# Designing a minibinder against Immunity protein 50

The target is Immunity protein 50 of a polymorphic toxin system, from Flavobacteriaceae.

Target sequence: MNEPIIIEELGLIYGRDAIFLDKIEFDETHSVKLIGEFNGSLCENVNNEKDKYIPYEISFKGILEFKMTEVDFYNDKNYISSFEKVIDSERISEFKNLYDGDIKVKDSHEHFIFHTYDDVIEIIACEFKLTLKTLHNNI

Starting binder: MKRRKRQKKIIFKYFDEDKGEYIELTYSFKELKKYYPKIKELLLKNGLDLEVEFIEDDDDDYEILELNFIFLN

Predicted complex (target, then binder):
């Protein structure tokens, strides 16, 4: 069961056409940054025509796993919002059951799903931070 | 499956002890496929366990089916 992640400025994000991904940045501190644009016309709370394309950066920290699957090979196409979290993640449970102790699962770890135009991104991480580069919303 | 994809870049940032500075490496998906063994070794040295499954077809636009990083402590 998946729940939408609500970003107040965006609301529900409708479909794969709403999120474009241009860059994926990894560093040695167990973080990843995704860089791209939202289609504001497909975001529930975006009301200004000037916000059709909203540049974003979203960073995830404390990452256990980053998985990118080409959209045509991803099976789940029925989602309420393009940014969601997995409740009772089977993948997190798999990490908890590893016997060698090299991978530590924290209570703060969440299983995020970020559906983009070409690829579905799944990240097991402790937190995220979304930055919107421009947003006009009231005009 | 012949849909034209957006061009994407994968960027790896790490501190190079020998140079005393941060290094930024940028690869297209095509470059990632071409240099995969060397990239995997480099990332593992820096704590990233990279696994990639490449699409085997005639069209370079579908080179990556699944990319998976497991982060080592």
């Amino acid at each position: 069961m998946n729940e939408p992640i609500i970003i107040e400025e965006l609301g529900l994000i409708y479909g794969r056409d709403a999120i474009f991904l241009d860059k994926i940045e990894f560093d040695e501190t167990h973080s990843v940054k995704l860089i791209g644009e939202f289609n504001g016309s497909l975001c529930e709370n975006v009301n200004n025509e000037k916000d059709k394309y909203i540049p974003y950066e979203i960073s995830f920290k404390g990452i256990l796993e980053f998985k990118m699957t080409e959209v045509d090979f991803y099976n789940d196409k029925n989602y309420i919002s393009s940014f969601e979290k997995v409740i009772d993640s089977e993948r997190i449970s798999e990490f908890k059951n590893l016997y060698d102790g090299d991978i530590k699962v924290k209570d703060s770890h969440e299983h995020f799903i970020f559906h983009t135009y070409d690829d579905v991104i799944e990240i097991i991480a402790c937190e995220f931070k979304l930055t919107l580069k421009t947003l006009h919303n009231n005009i | 499956m012949k849909r034209r994809k957006r061009q994407k870049k994968i960027i790896f940032k790490y501190f190079d002890e020998d140079k005393g500075e941060y290094i930024e490496l940028t690869y297209s998906f095509k470059e990632l496929k071409k240099y995969y063994p060397k990239i995997k070794e480099l990332l593992l040295k820096n704590g990233l366990d990279l696994e990639v499954e490449f699409i085997e077809d005639d069209d370079d636009d579908y080179e990556i089916l699944e990319l998976n990083f497991i982060f080592l402590n």

Nothing was measured in the lab, so every structure and outcome here is a computer prediction.

Step 1. N68V/F69W changed the binder's fourth strand, where Asn68 hydrogen-bonded to target Glu65 and Phe69 lay against target Phe26 and Phe66. The design ranked about the same, and the starting binder was kept. Val68 gave up the hydrogen bond, while Trp69 retained Phe26 packing and backbone pairing with Phe66. A larger ring seemed to offer nothing.

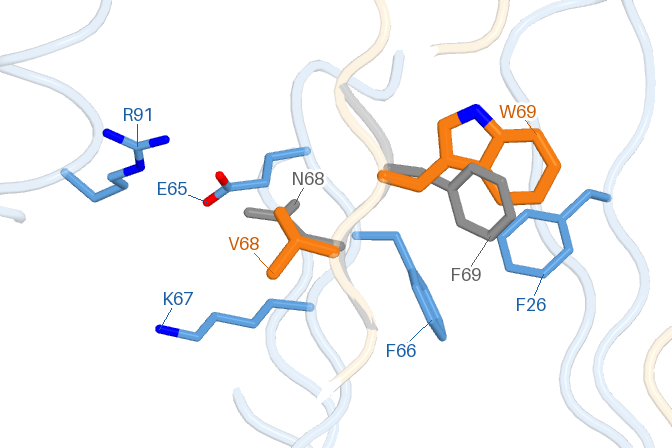
N68V/F69W near target Phe26, Glu65, Phe66 and Lys67, with old side chains gray, new ones orange and target residues blue. In every panel, a dashed line is a polar contact in that particular model; the text follows the consensus of the predictions, so the two can differ.

Step 2. L65K/F69V replaced Phe69 along with Leu65, which touched target Phe73 and paired with the backbone of Glu70. The modelled interface improved greatly, making this the best design so far. Both new residues preserved the old contacts, and binder Phe71 gained target Val32. Strand-favoring valine may have fitted more snugly, and lysine may have suited acidic Glu70, but their contributions could not be separated.

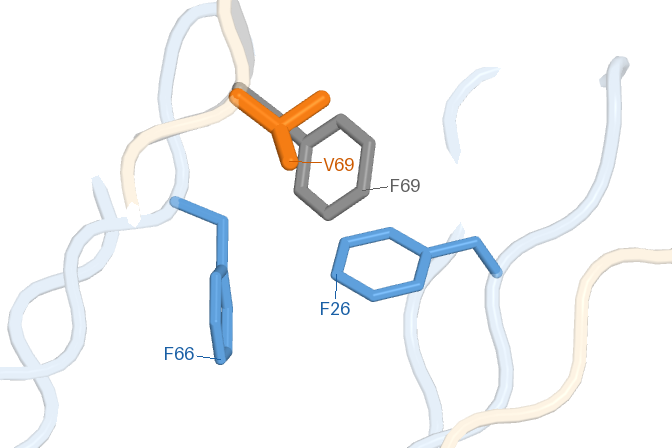
F69V beside target Phe26 and Phe66.

Step 3. K5H/K65W/F71I altered Lys65, the loop residue Lys5, which salt-bridged target Glu70, and Phe71, which nestled among target Phe26, His30, Val32, Ile63 and Leu64. It underperformed the best design so far in silico. The salt bridge vanished, Trp65 lost its backbone pairing, and Ile71 no longer reached Phe26 or Val32. Any of these losses could have mattered.

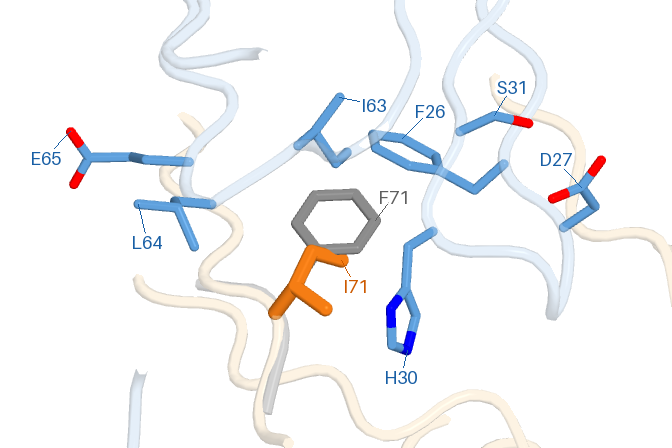
F71I among target Phe26, His30, Ile63 and Leu64.

Step 4. F15Y/N68T changed Asn68 and first-strand Phe15, whose backbone hydrogen-bonded to target Glu28. The ranking held steady, and neither mutation was kept. Tyr15 only grazed Glu28, and Thr68 touched target Glu65 without a hydrogen bond, suggesting that both bonds were dispensable.

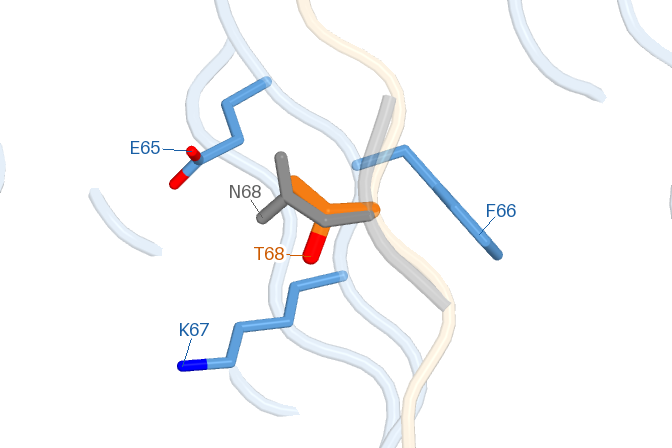
N68T beside target Glu65, Phe66 and Lys67.

Step 5. K65E/I70L/L72F replaced Lys65, Ile70, which rested on target Glu65 and Phe95, and Leu72, whose backbone bonded to target His30. The combination was predicted to weaken binding. Binder Glu65 put a negative charge near target Glu70 and lost the backbone pairing, a plausible cause. Leu70 also left Phe95, while Phe72 traded His30 for target Phe95, Leu98 and Lys104.

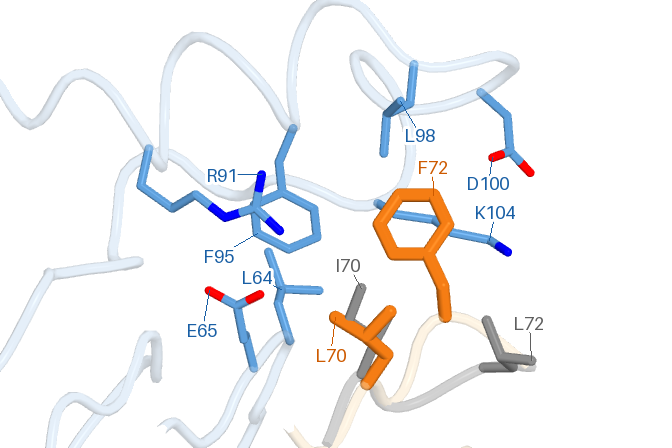
I70L/L72F near target Glu65, Phe95, Leu98 and Lys104.

Step 6. N68H/F71W changed Asn68, next to target Glu65, and Phe71, in the largely hydrophobic patch around target Phe26. The modelled interface was essentially as good as before, and the pair was set aside. His68 shifted to target Lys67. Trp71 kept most of the old packing and added target Glu65 and Phe66, so the patch apparently accepted either large aromatic.

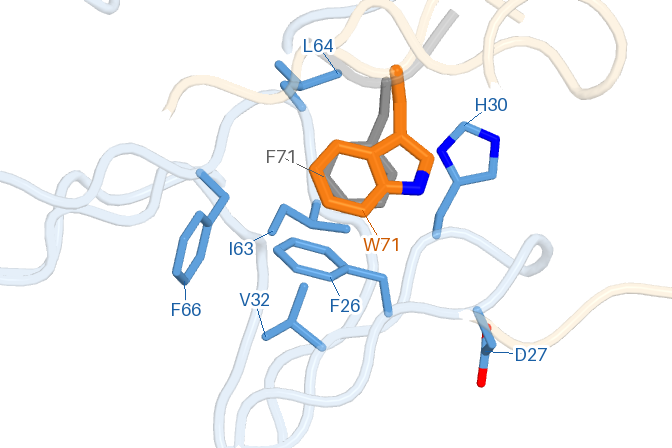
F71W among target Phe26, His30, Val32, Ile63 and Phe66.

Step 7. K9V/Y14K/E66F touched both interface strands. Lys9 had paired with the backbone of target Asp22 and Ile24, Tyr14 had brushed Glu28, and Glu66 had salt-bridged Lys67. The variant ranked level with the best design so far and was not adopted. Val9 kept the pairing, which needs no particular side chain. Lys14 met target Glu28, and Phe66 of the binder exchanged the salt bridge for packing on target Thr69 and Phe73.

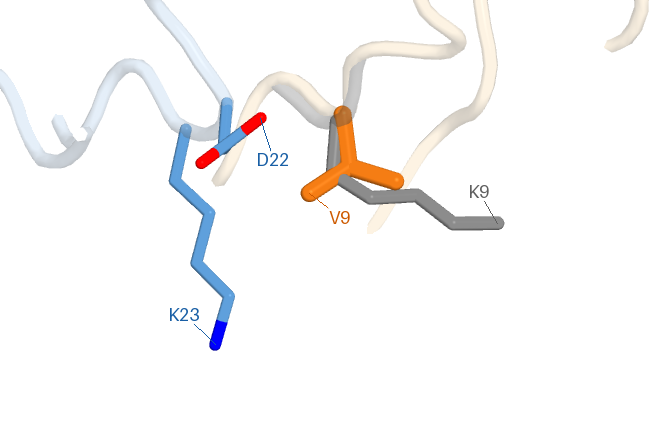
K9V beside target Asp22 and Lys23.

Step 8. Y62L/E66F changed Glu66 again, together with loop residue Tyr62, which touched target Glu70 and hydrogen-bonded to Asp119. Predicted binding hardly changed, so both were dropped. Leu62 retained only Glu70, and the new phenylalanine leaned on target Lys67. Neither the hydrogen bond nor the salt bridge appeared essential.

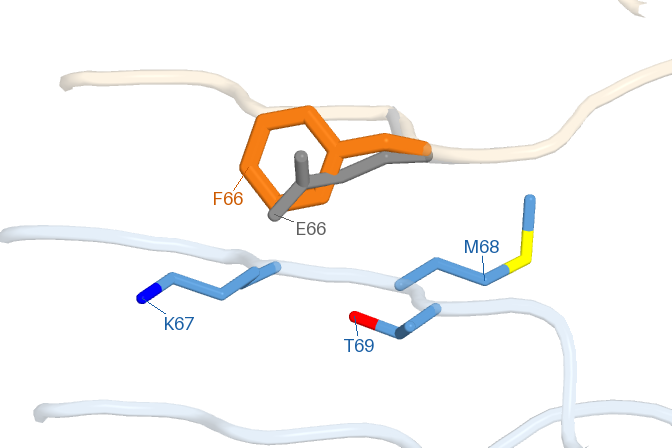
E66F near target Lys67, Met68 and Thr69.

Step 9. K8R/F12I/Y62H replaced Tyr62, Phe12, which lay on target Phe26, and loop residue Lys8, which salt-bridged both Asp118 and Asp119. The modelled interface deteriorated. Arg8 bridged only Asp119, Ile12 scarcely reached Phe26, and His62 made no lasting contact. Binder Lys9 also lost its backbone pairing, so this end of the strand may have loosened.

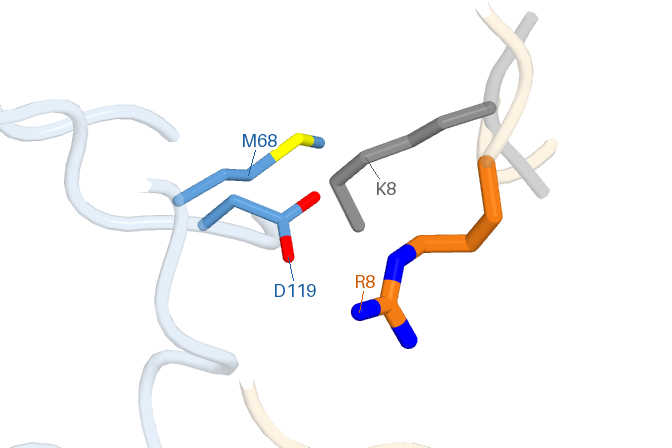
K8R near target Met68 and Asp119, with the old binder laid onto the new pose.

Step 10. F15V/E66P/I70V altered the binder residues contacting target Glu28, Lys67 and Phe95, respectively. The design ranked far worse. Val15 kept its backbone bond, but Pro66 lost Lys67, Val70 lost Phe95, and binder Phe71 lost Val32. Since phenylalanine had been tolerated at position 66, the missing salt bridge was an unlikely explanation. Proline may instead have distorted the strand, with the shorter Val70 possibly adding to the damage.

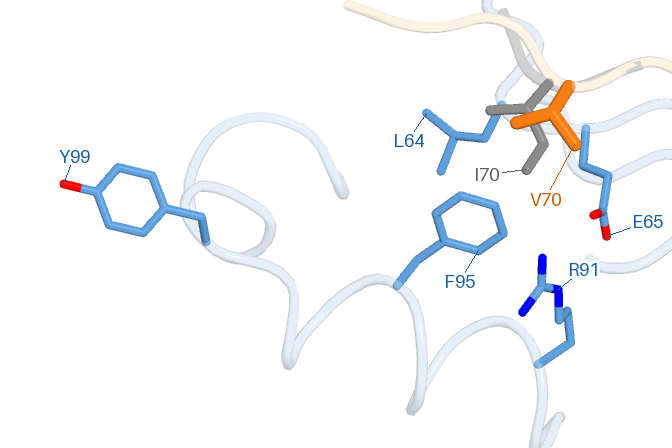
I70V near target Glu65, Arg91, Phe95 and Tyr99.

Step 11. F29Y/D57E changed helical Phe29, which touched target Met68, and Asp57, a loop residue without a stable target contact. The variant performed comparably in silico and was not carried forward. Tyr29 only skimmed Met68 and Asp119, and Glu57 remained unengaged, suggesting that both positions were peripheral.

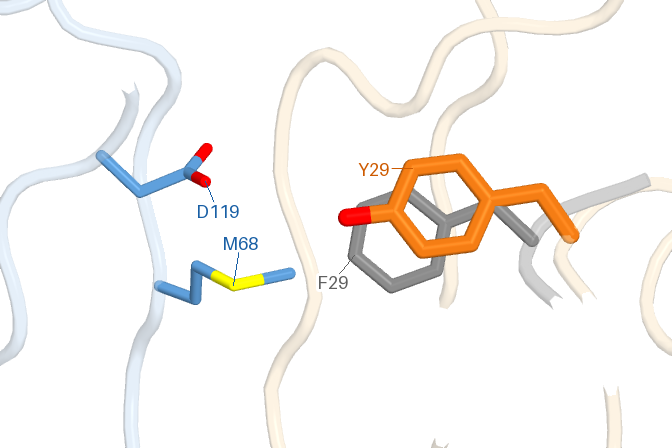
F29Y near target Met68 and Asp119.

Step 12. R6H/K8E/Y62M replaced Lys8 and Tyr62, both partners of target Asp119, and Arg6, which lay on target Phe20 and salt-bridged Asp22. Binding was predicted to weaken. His6 lost its salt bridge, Met62 disengaged, and Glu8 faced the like charges of Asp118 and Asp119. This acidic surface probably needed the positive charges that had been removed.

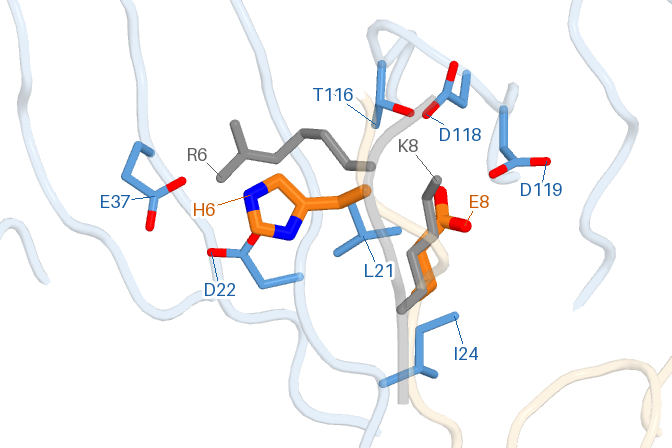
R6H/K8E near target Leu21, Asp22, Asp118 and Asp119.

Step 13. Y14N/L67V changed Tyr14, at the fringe of target Glu28, and fourth-strand Leu67, which sat against target Phe66 and Met68. The modelled interface deteriorated sharply. Asn14 remained marginal, while Val67 kept its backbone pairing with Met68 but lost both side-chain contacts. Binder Lys5 also lost its salt bridge. Valine was probably too short, although Y14N could have contributed.

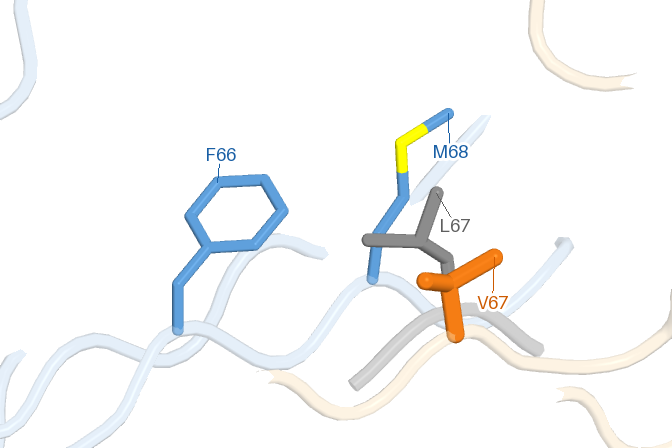
L67V beside target Phe66 and Met68.

Step 14. F29Y/V69A replaced Phe29, beside target Met68, and Val69, which contacted Phe26 and Phe66. This pair underperformed in silico. Tyr29 had no persistent contact, and Ala69 kept its backbone pairing but stopped packing against Phe66. F29Y had been tolerated in step 11, pointing to alanine, which may have been too small or a poorer strand former.

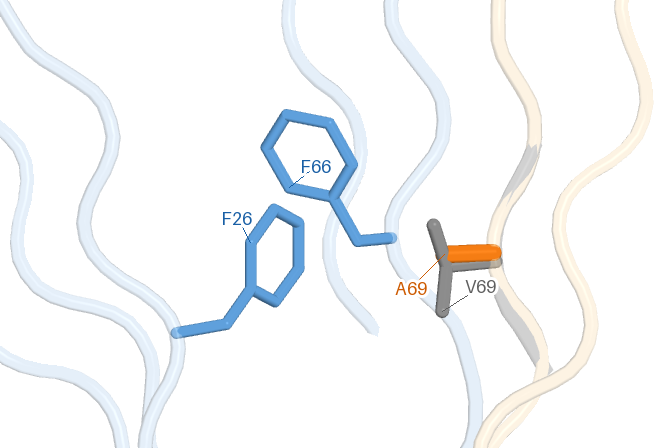
V69A beside target Phe26 and Phe66.

Step 15. K5G/K65Q removed two binder lysines next to target Glu70, one salt-bridged to it and the other paired with its backbone. The result ranked much worse. Gln65 preserved the contacts of Lys65, whereas Gly5 lost the salt bridge and hardly met target Asp118. Reduced positive charge or a floppier loop could have been responsible.

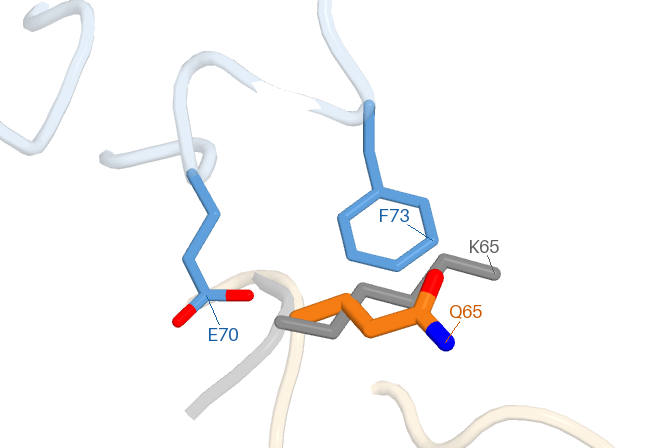
K65Q beside target Glu70 and Phe73.

Step 16. N46H/D58E/N68T changed helical Asn46 and loop residue Asp58, neither in steady contact with the target, plus Asn68, which hydrogen-bonded to target Glu65. The trio was predicted to strengthen binding and became the best design so far. His46 formed a hydrogen bond to target Glu28, Glu58 stayed unengaged, and Thr68 simply rested on Glu65. N68T had brought no gain in step 4, making His46 the likeliest contributor, though it was never tested alone.

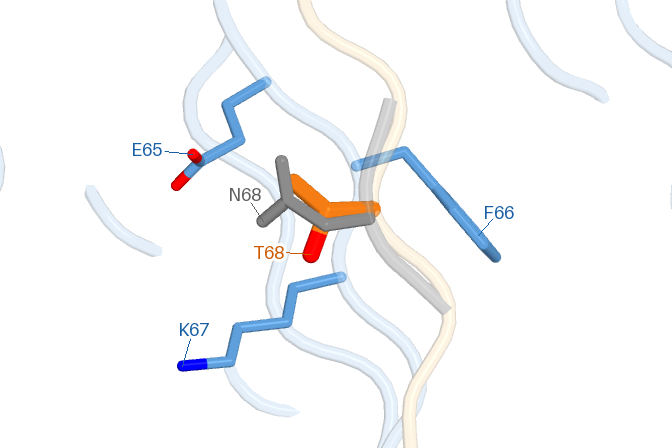
N68T next to target Glu65, Phe66 and Lys67.

The best design overall carried L65K/F69V from step 2 and N46H/D58E/N68T from step 16. It ranked far better than the start, with a confidently predicted interface.

Final binder: MKRRKRQKKIIFKYFDEDKGEYIELTYSFKELKKYYPKIKELLLKHGLDLEVEFIEDEDDDYEIKELTVIFLN

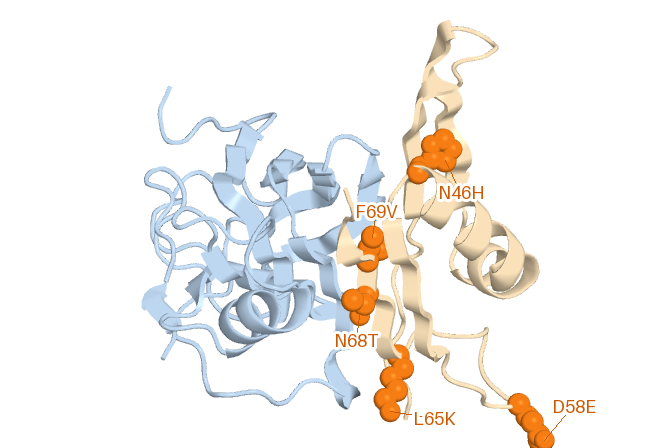
The final complex, with the target pale blue, the binder pale orange and side chains that differ from the start as orange spheres.

The predictions favored a binder that paired two strands with the target's backbone: binder residues 9 to 13 along target Asp22 to Phe26, and 65 to 71 along target Leu64 to Glu70. These strands presented hydrophobic side chains to target Phe26, Val32, Phe66 and Met68. The preferred set was phenylalanine at binder position 12, leucine at 67, valine at 69 and a large aromatic at 71, with isoleucine at 70 reaching target Phe95.

Around this core, the predictions favored positive binder residues, Lys5, Arg6, Lys8 and Lys65, near the target's acidic Asp22, Glu70, Asp118 and Asp119, and possibly a hydrogen-bonding histidine at 46 for target Glu28. Binder positions 29 and 68 tolerated the substitutions tried. Because mutations always came in groups, individual preferences remained inferences, but the changes to avoid appeared to be proline within a pairing strand, shrinking the core side chains below these sizes, and removing or reversing positive charge beside the target's acidic residues.